# Side-chain substitutions in a minibinder against integration host factor beta-subunit

The target is the bacterial integration host factor beta-subunit.

Target sequence: MAIVKSKLLKQLSDNYPNFLKKDLEKFTNIILGEIKNALKRGDRVELRGFGVFSTNIQKARISRNPKTGEKVNTPQKKTIHFKMSKDLFKKLNDEEQ

Starting binder sequence: GPLVIDATTPTGMLVAALAFIARAREINAESEELEEALMEVSRRYDENKRRPSKRTRRRLTKALVRVGRVYFRKAKEQEEADAAAQ

All structures and outcomes described here come from computation, and none has been measured by experiment.

## 1. D6W

In which direction does D6W push predicted binding?

Result: Downward. D6, on the binder's strand, forms a salt bridge with target R48. Tryptophan removes the negative charge and adds a bulky ring, either of which may account for the loss, though the variant cannot be placed reliably on the target. The starting design remains the running best.

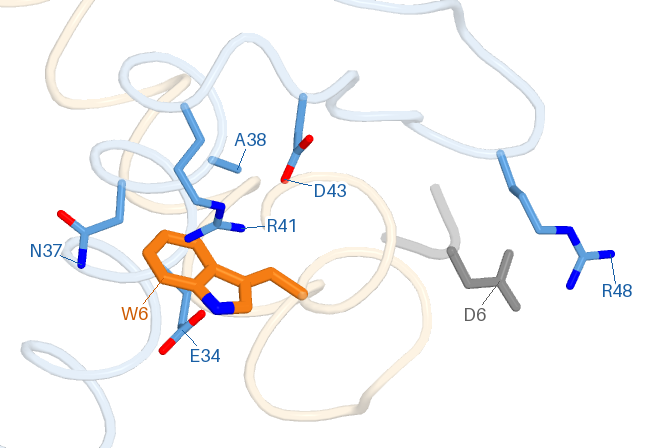
D6W overlaid on the earlier design's pose near target R41, D43 and R48, with the old side chain gray, the new one orange and target residues blue. Dashes in these pictures mark polar contacts in a single prediction; a bond that most other predictions lack is treated as absent in the text.

## 2. E35I

If the running best acquires E35I, which way is binding expected to move?

Result: Downward, most likely. E35, in the binder's second helix, rests against target M1 and V4 and hydrogen bonds to the M1 backbone. An isoleucine side chain cannot make that bond, a plausible cause, although its own contacts are uncertain. E35 stays.

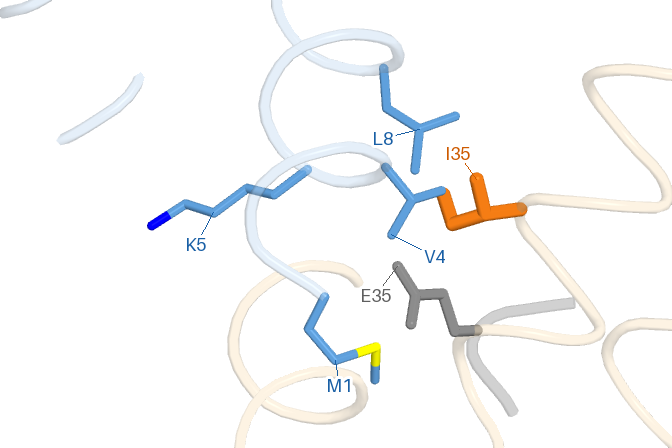
E35I overlaid on the earlier design's pose, beside target M1, V4, K5 and L8.

## 3. R25L

Is the R25L variant predicted to bind less well than the running best?

Result: Yes, weaker binding is predicted. R25, in the binder's first helix, lies close to target K5, so leucine might seem to relieve a repulsion between positive charges. No dependable model of the complex emerges, and the old contact does not explain the loss. R25 is retained.

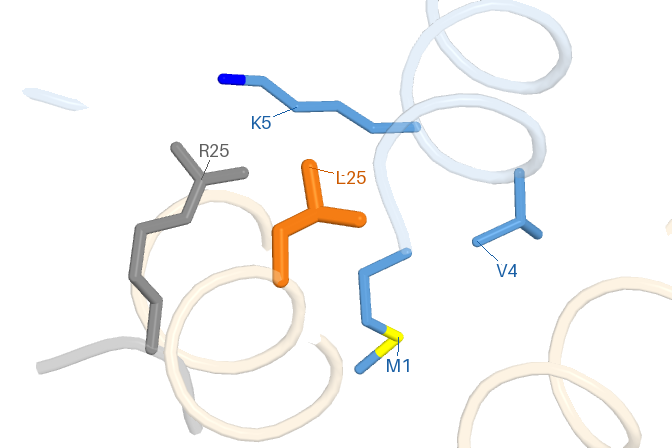
R25L overlaid on the earlier design's pose, near target M1, V4 and K5.

## 4. E30R

What is the expected binding outcome of E30R?

Result: Binding is predicted to diminish. E30 sits in a binder loop against target M1. Where the arginine would settle is unclear, but reversing the charge may be unfavorable so near the target's positive amino terminus. The substitution is dropped.

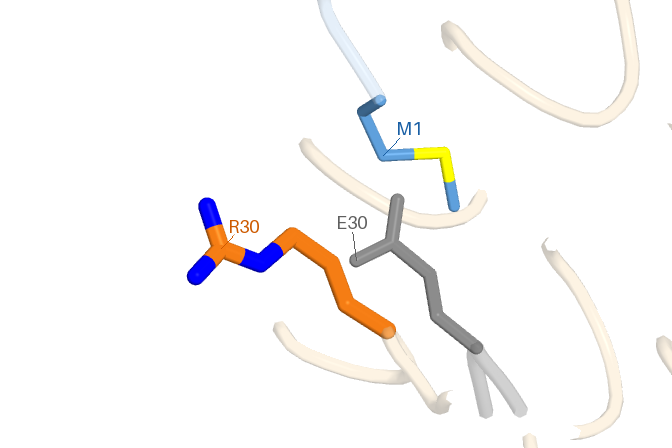
E30R beside target M1.

## 5. A7V

How does A7V alter the modelled interaction between binder and target?

Result: It leaves the predicted interaction about as strong as before. A7, just past the binder's strand, touches target L47 and shares a backbone hydrogen bond with R48. Valine keeps both and also packs against target R48, G49 and F50.

Elsewhere, binder M39 gains contact with target K7 and binder F72 with target F82, while binder A16 loses target L47 and binder F20 loses target F82. These shifts may offset one another. A7 stays.

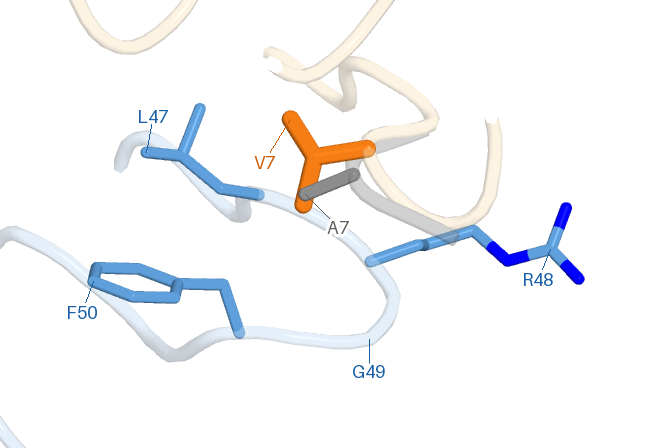
A7V with target L47, R48, G49 and F50.

## 6. A22V

In which direction does A22V push predicted binding?

Result: Upward. A22, in the binder's first helix, only grazes target L32, whereas valine reaches I35 and K36 on the same target helix. Its added methyl groups probably fill spare room against the isoleucine and the hydrocarbon part of the lysine. A22V is carried forward into the running best.

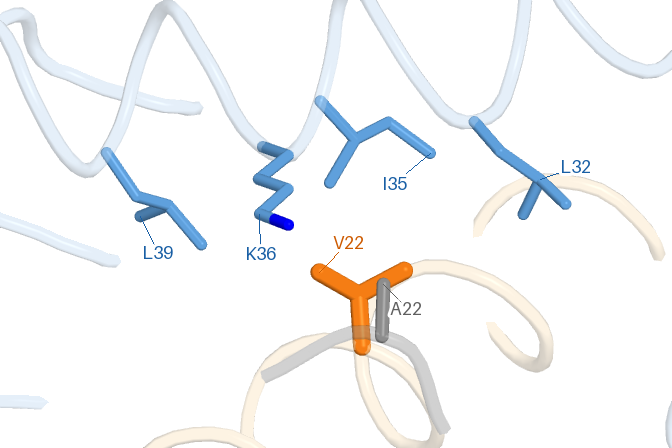
A22V among target L32, I35, K36 and L39.

## 7. I21L

If the running best acquires I21L, which way is binding expected to move?

Result: Sharply downward, most likely. I21, in the binder's first helix, lies against target K5, and with leucine the binder has no trustworthy placement. The two side chains match in size and are both nonpolar, so the fit may depend on isoleucine's branching close to the backbone. I21 is kept.

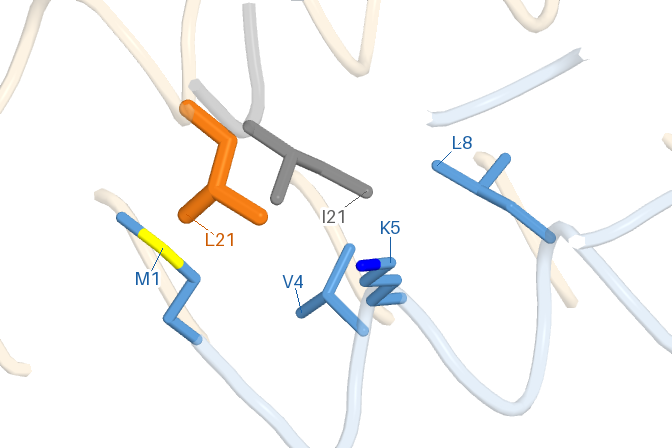
I21L near target M1, V4, K5 and L8.

## 8. Y71F

Is the Y71F variant predicted to bind less well than the running best?

Result: No, comparable binding is predicted. Y71, in the binder's third helix, meets target F53. Phenylalanine preserves this aromatic contact, and both it and binder I27 now touch target I80. The hydroxyl appears dispensable in this design, but removing it brings no clear benefit, so Y71 stays.

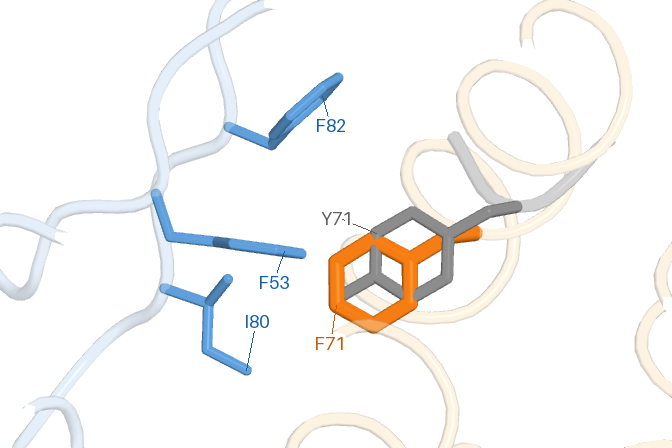
Y71F with target F53, I80 and F82.

## 9. A7V with V22 present

What is the expected binding outcome of A7V now that the binder carries V22?

Result: Binding is predicted to diminish. Binder A7 contacts target L47 and bonds to the backbone of target R48, but this time the valine variant gives no reliable complex. The same substitution is neutral in the starting design, which suggests that tolerance for bulk here depends on the rest of the binder. The contacts do not show why. A7 remains.

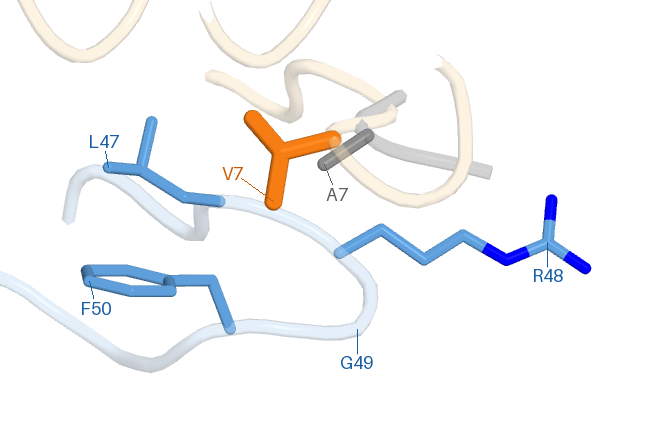
A7V in the V22 binder, near target L47, R48, G49 and F50.

## 10. Y71W

How does Y71W alter the modelled interaction?

Result: Its predicted strength is essentially unaltered. Tryptophan keeps the tyrosine's contact with target F53 and extends to target F82, while binder R58 picks up target E95. Tyrosine, phenylalanine and tryptophan fare alike, so an aromatic ring against target F53 may be sufficient. The running best keeps Y71.

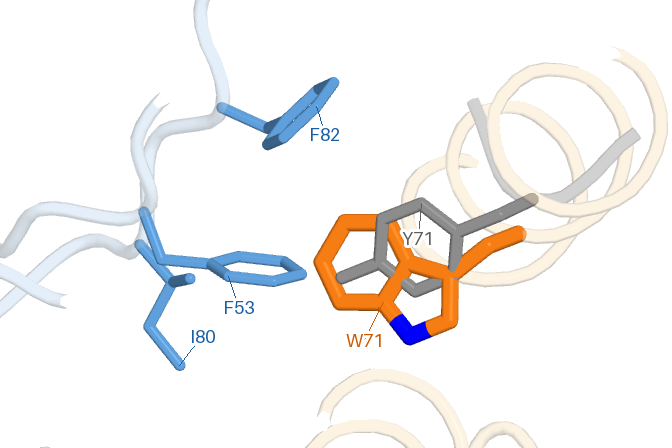
Y71W with target F53, I80 and F82.

## 11. V65I

In which direction does V65I push predicted binding?

Result: Nowhere much; it stays about level. V65, in the binder's third helix, sits against a hydrophobic cluster of target F50, L88 and L92. Isoleucine touches the same residues, so its extra carbon seems to be accommodated without finding a new partner. V65 stays.

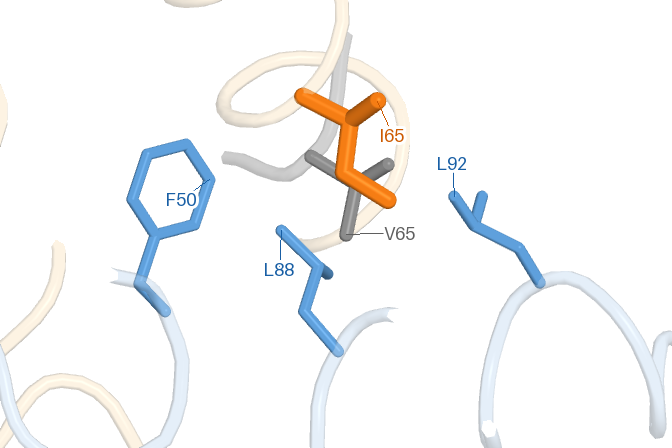
V65I against target F50, L88 and L92.

## 12. G68I

If the running best acquires G68I, which way is binding expected to move?

Result: Downward, most likely. G68, in the binder's third helix, makes only glancing contact with target F50. Isoleucine could in principle add hydrophobic packing, but the resulting complex is uncertain. Glycine may allow a close approach that a branched side chain obstructs, and it is retained.

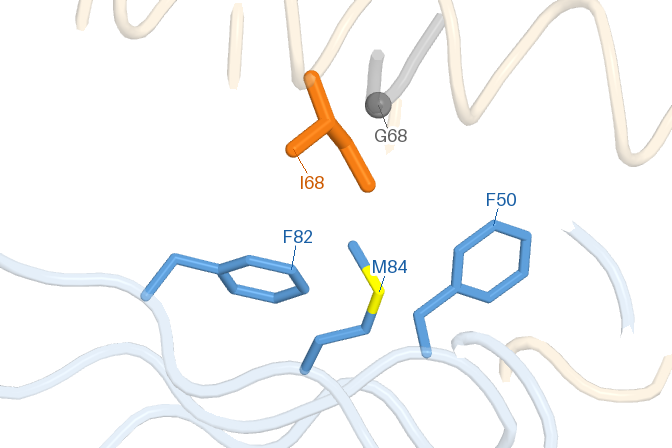
G68I near target F50, F82 and M84.

## 13. L38Y

Is the L38Y variant predicted to bind less well than the running best?

Result: Yes, weaker binding is predicted. L38, in the binder's second helix, nestles against target M1 and V4. Tyrosine's contacts cannot be assigned with confidence, but its long, rigid ring and polar tip may suit this nonpolar spot poorly. L38 stays.

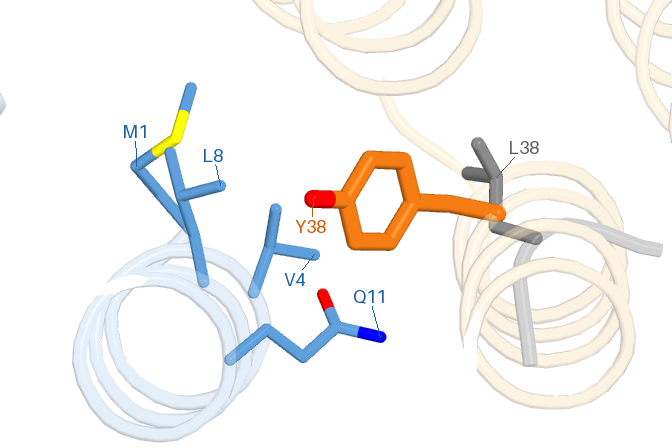
L38Y with target M1, V4, L8 and Q11.

## 14. E30K

What is the expected binding outcome of E30K?

Result: Binding is predicted to diminish. Lysine replaces the binder's loop glutamate next to target M1 and, like arginine, leaves the bound arrangement unresolved. The similar outcome with both positive side chains supports a charge effect, though their length could also matter. E30 is kept.

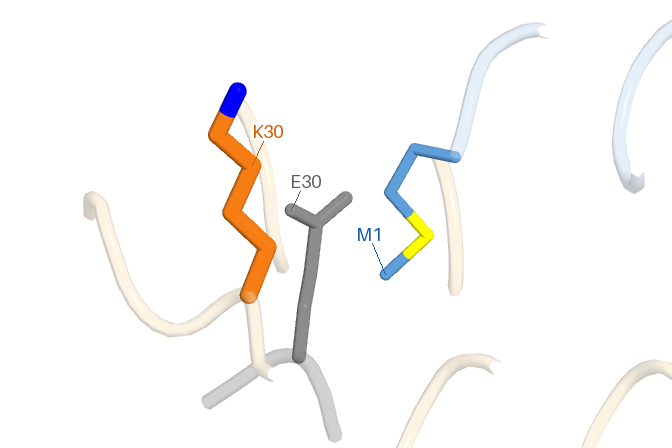
E30K beside target M1.

## 15. F72M

How does F72M alter the modelled interaction?

Result: The predicted interaction is greatly enhanced. F72, in the binder's third helix, scarcely reaches target F82, while methionine packs against both F82 and M84 on that target strand. A flexible, unbranched side chain can probably follow this hydrophobic surface better than a rigid ring.

Binder K62 also gains contact with target L92, and binder Y71 with target F82, suggesting that the helix sits more snugly. F72M joins A22V in the running best.

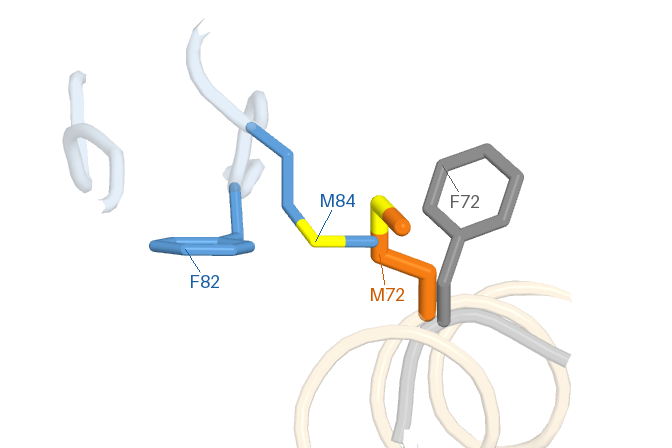
F72M with target F82 and M84.

## 16. R23A

In which direction does R23A push predicted binding?

Result: Upward. R23, in the binder's first helix, lies against target L39, F53 and I80, a nonpolar setting for a charged residue. Alanine retains only the contact with target F53. Nearby, binder E26 now touches target K40 and I80 and forms a salt bridge with target K78, while binder T8 loses its backbone hydrogen bond to target R48.

Removing the long, positive side chain may let binder E26 approach the target's lysines. R23A is carried forward.

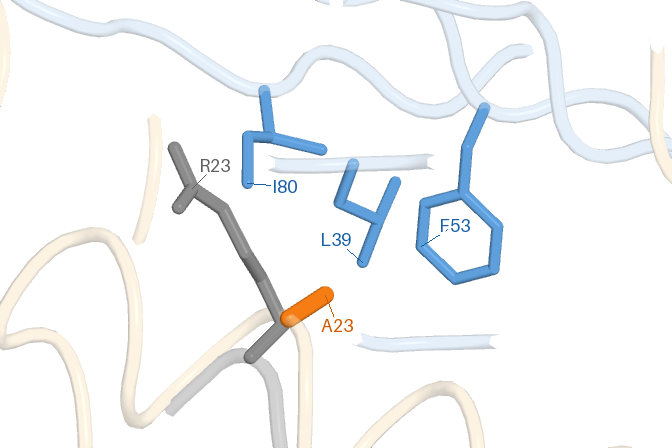
R23A among target L39, F53 and I80.

## 17. F20T

If the running best acquires F20T, which way is binding expected to move?

Result: Probably nowhere; it stays roughly flat. F20, in the binder's first helix, contacts target L47, F50, F53 and F82, of which threonine keeps only F53.

Binder A16 shifts from target L47 to F50, binder A19 takes up target L47, and binder T8 regains its backbone bond to target R48, although binder V65 loses target F50. This rearrangement may compensate for the missing ring. F20 stays.

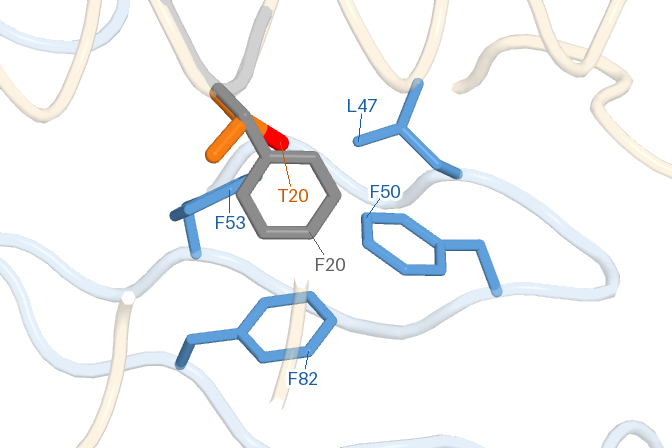
F20T with target L47, F50, F53 and F82.

## 18. L3K

Is the L3K variant predicted to bind less well than the running best?

Result: No, comparable binding is predicted. L3, on the binder's strand, touches target I35, A38 and V45 and makes backbone hydrogen bonds with target R44 and E46. Lysine keeps only the bond to E46, and binder K62 loses target L92. The contacts do not explain why these losses cost so little. L3 is retained.

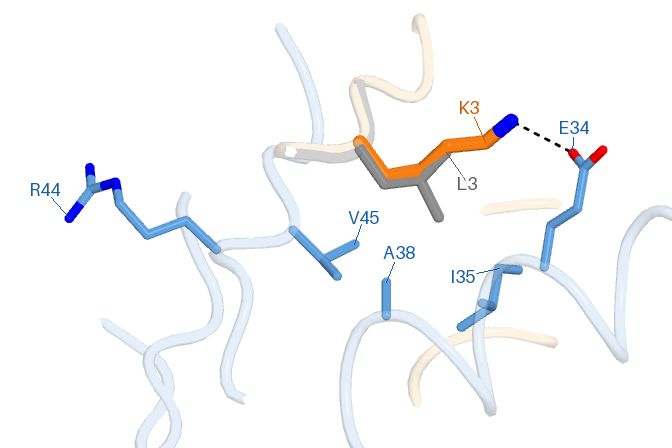
L3K near target E34, I35, A38, R44 and V45.

## The best design

The best design carries A22V, R23A and F72M. Its interface is modelled with confidence, and it is predicted to bind far better than the starting design.

Final binder sequence: GPLVIDATTPTGMLVAALAFIVAAREINAESEELEEALMEVSRRYDENKRRPSKRTRRRLTKALVRVGRVYMRKAKEQEEADAAAQ

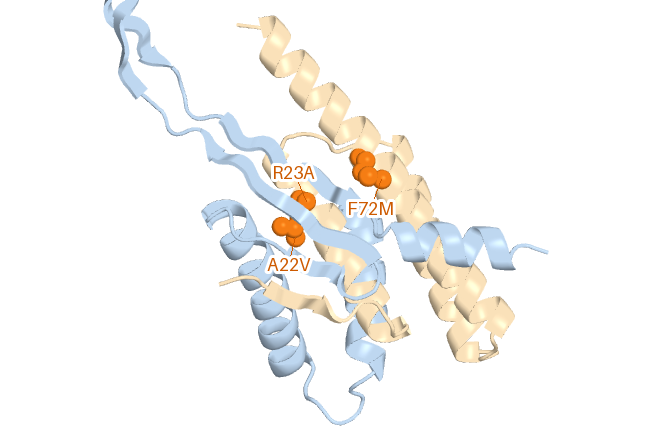
The whole final complex, with the target pale blue, the binder pale orange and the substituted side chains V22, A23 and M72 as orange spheres.

## What this target wants from a binder

The predictions favor nonpolar side chains matched to the available space: flexible methionine at binder position 72 against target F82 and M84, valine at 22 against target I35 and K36, and alanine at 23 beside target F53. Binder I21, L38 and G68 are each preferred to the replacement tried, I21 strongly so.

Backbone pairing between binder residues 3 to 7 and target R44, E46 and R48 also supports the modelled interface, as does packing around target F50 and F53. The predictions allow some freedom in these regions: leucine or lysine at binder position 3, phenylalanine or threonine at 20, valine or isoleucine at 65, and tyrosine, phenylalanine or tryptophan at 71.

Among charged binder residues, the predictions favor keeping D6, R25, E30 and E35, although the D6 salt bridge and E35 hydrogen bond are absent from the final model. They disfavor positive charge at binder position 30, large rings at 6 and 38, isoleucine at 68, and valine at 7 once V22 is present.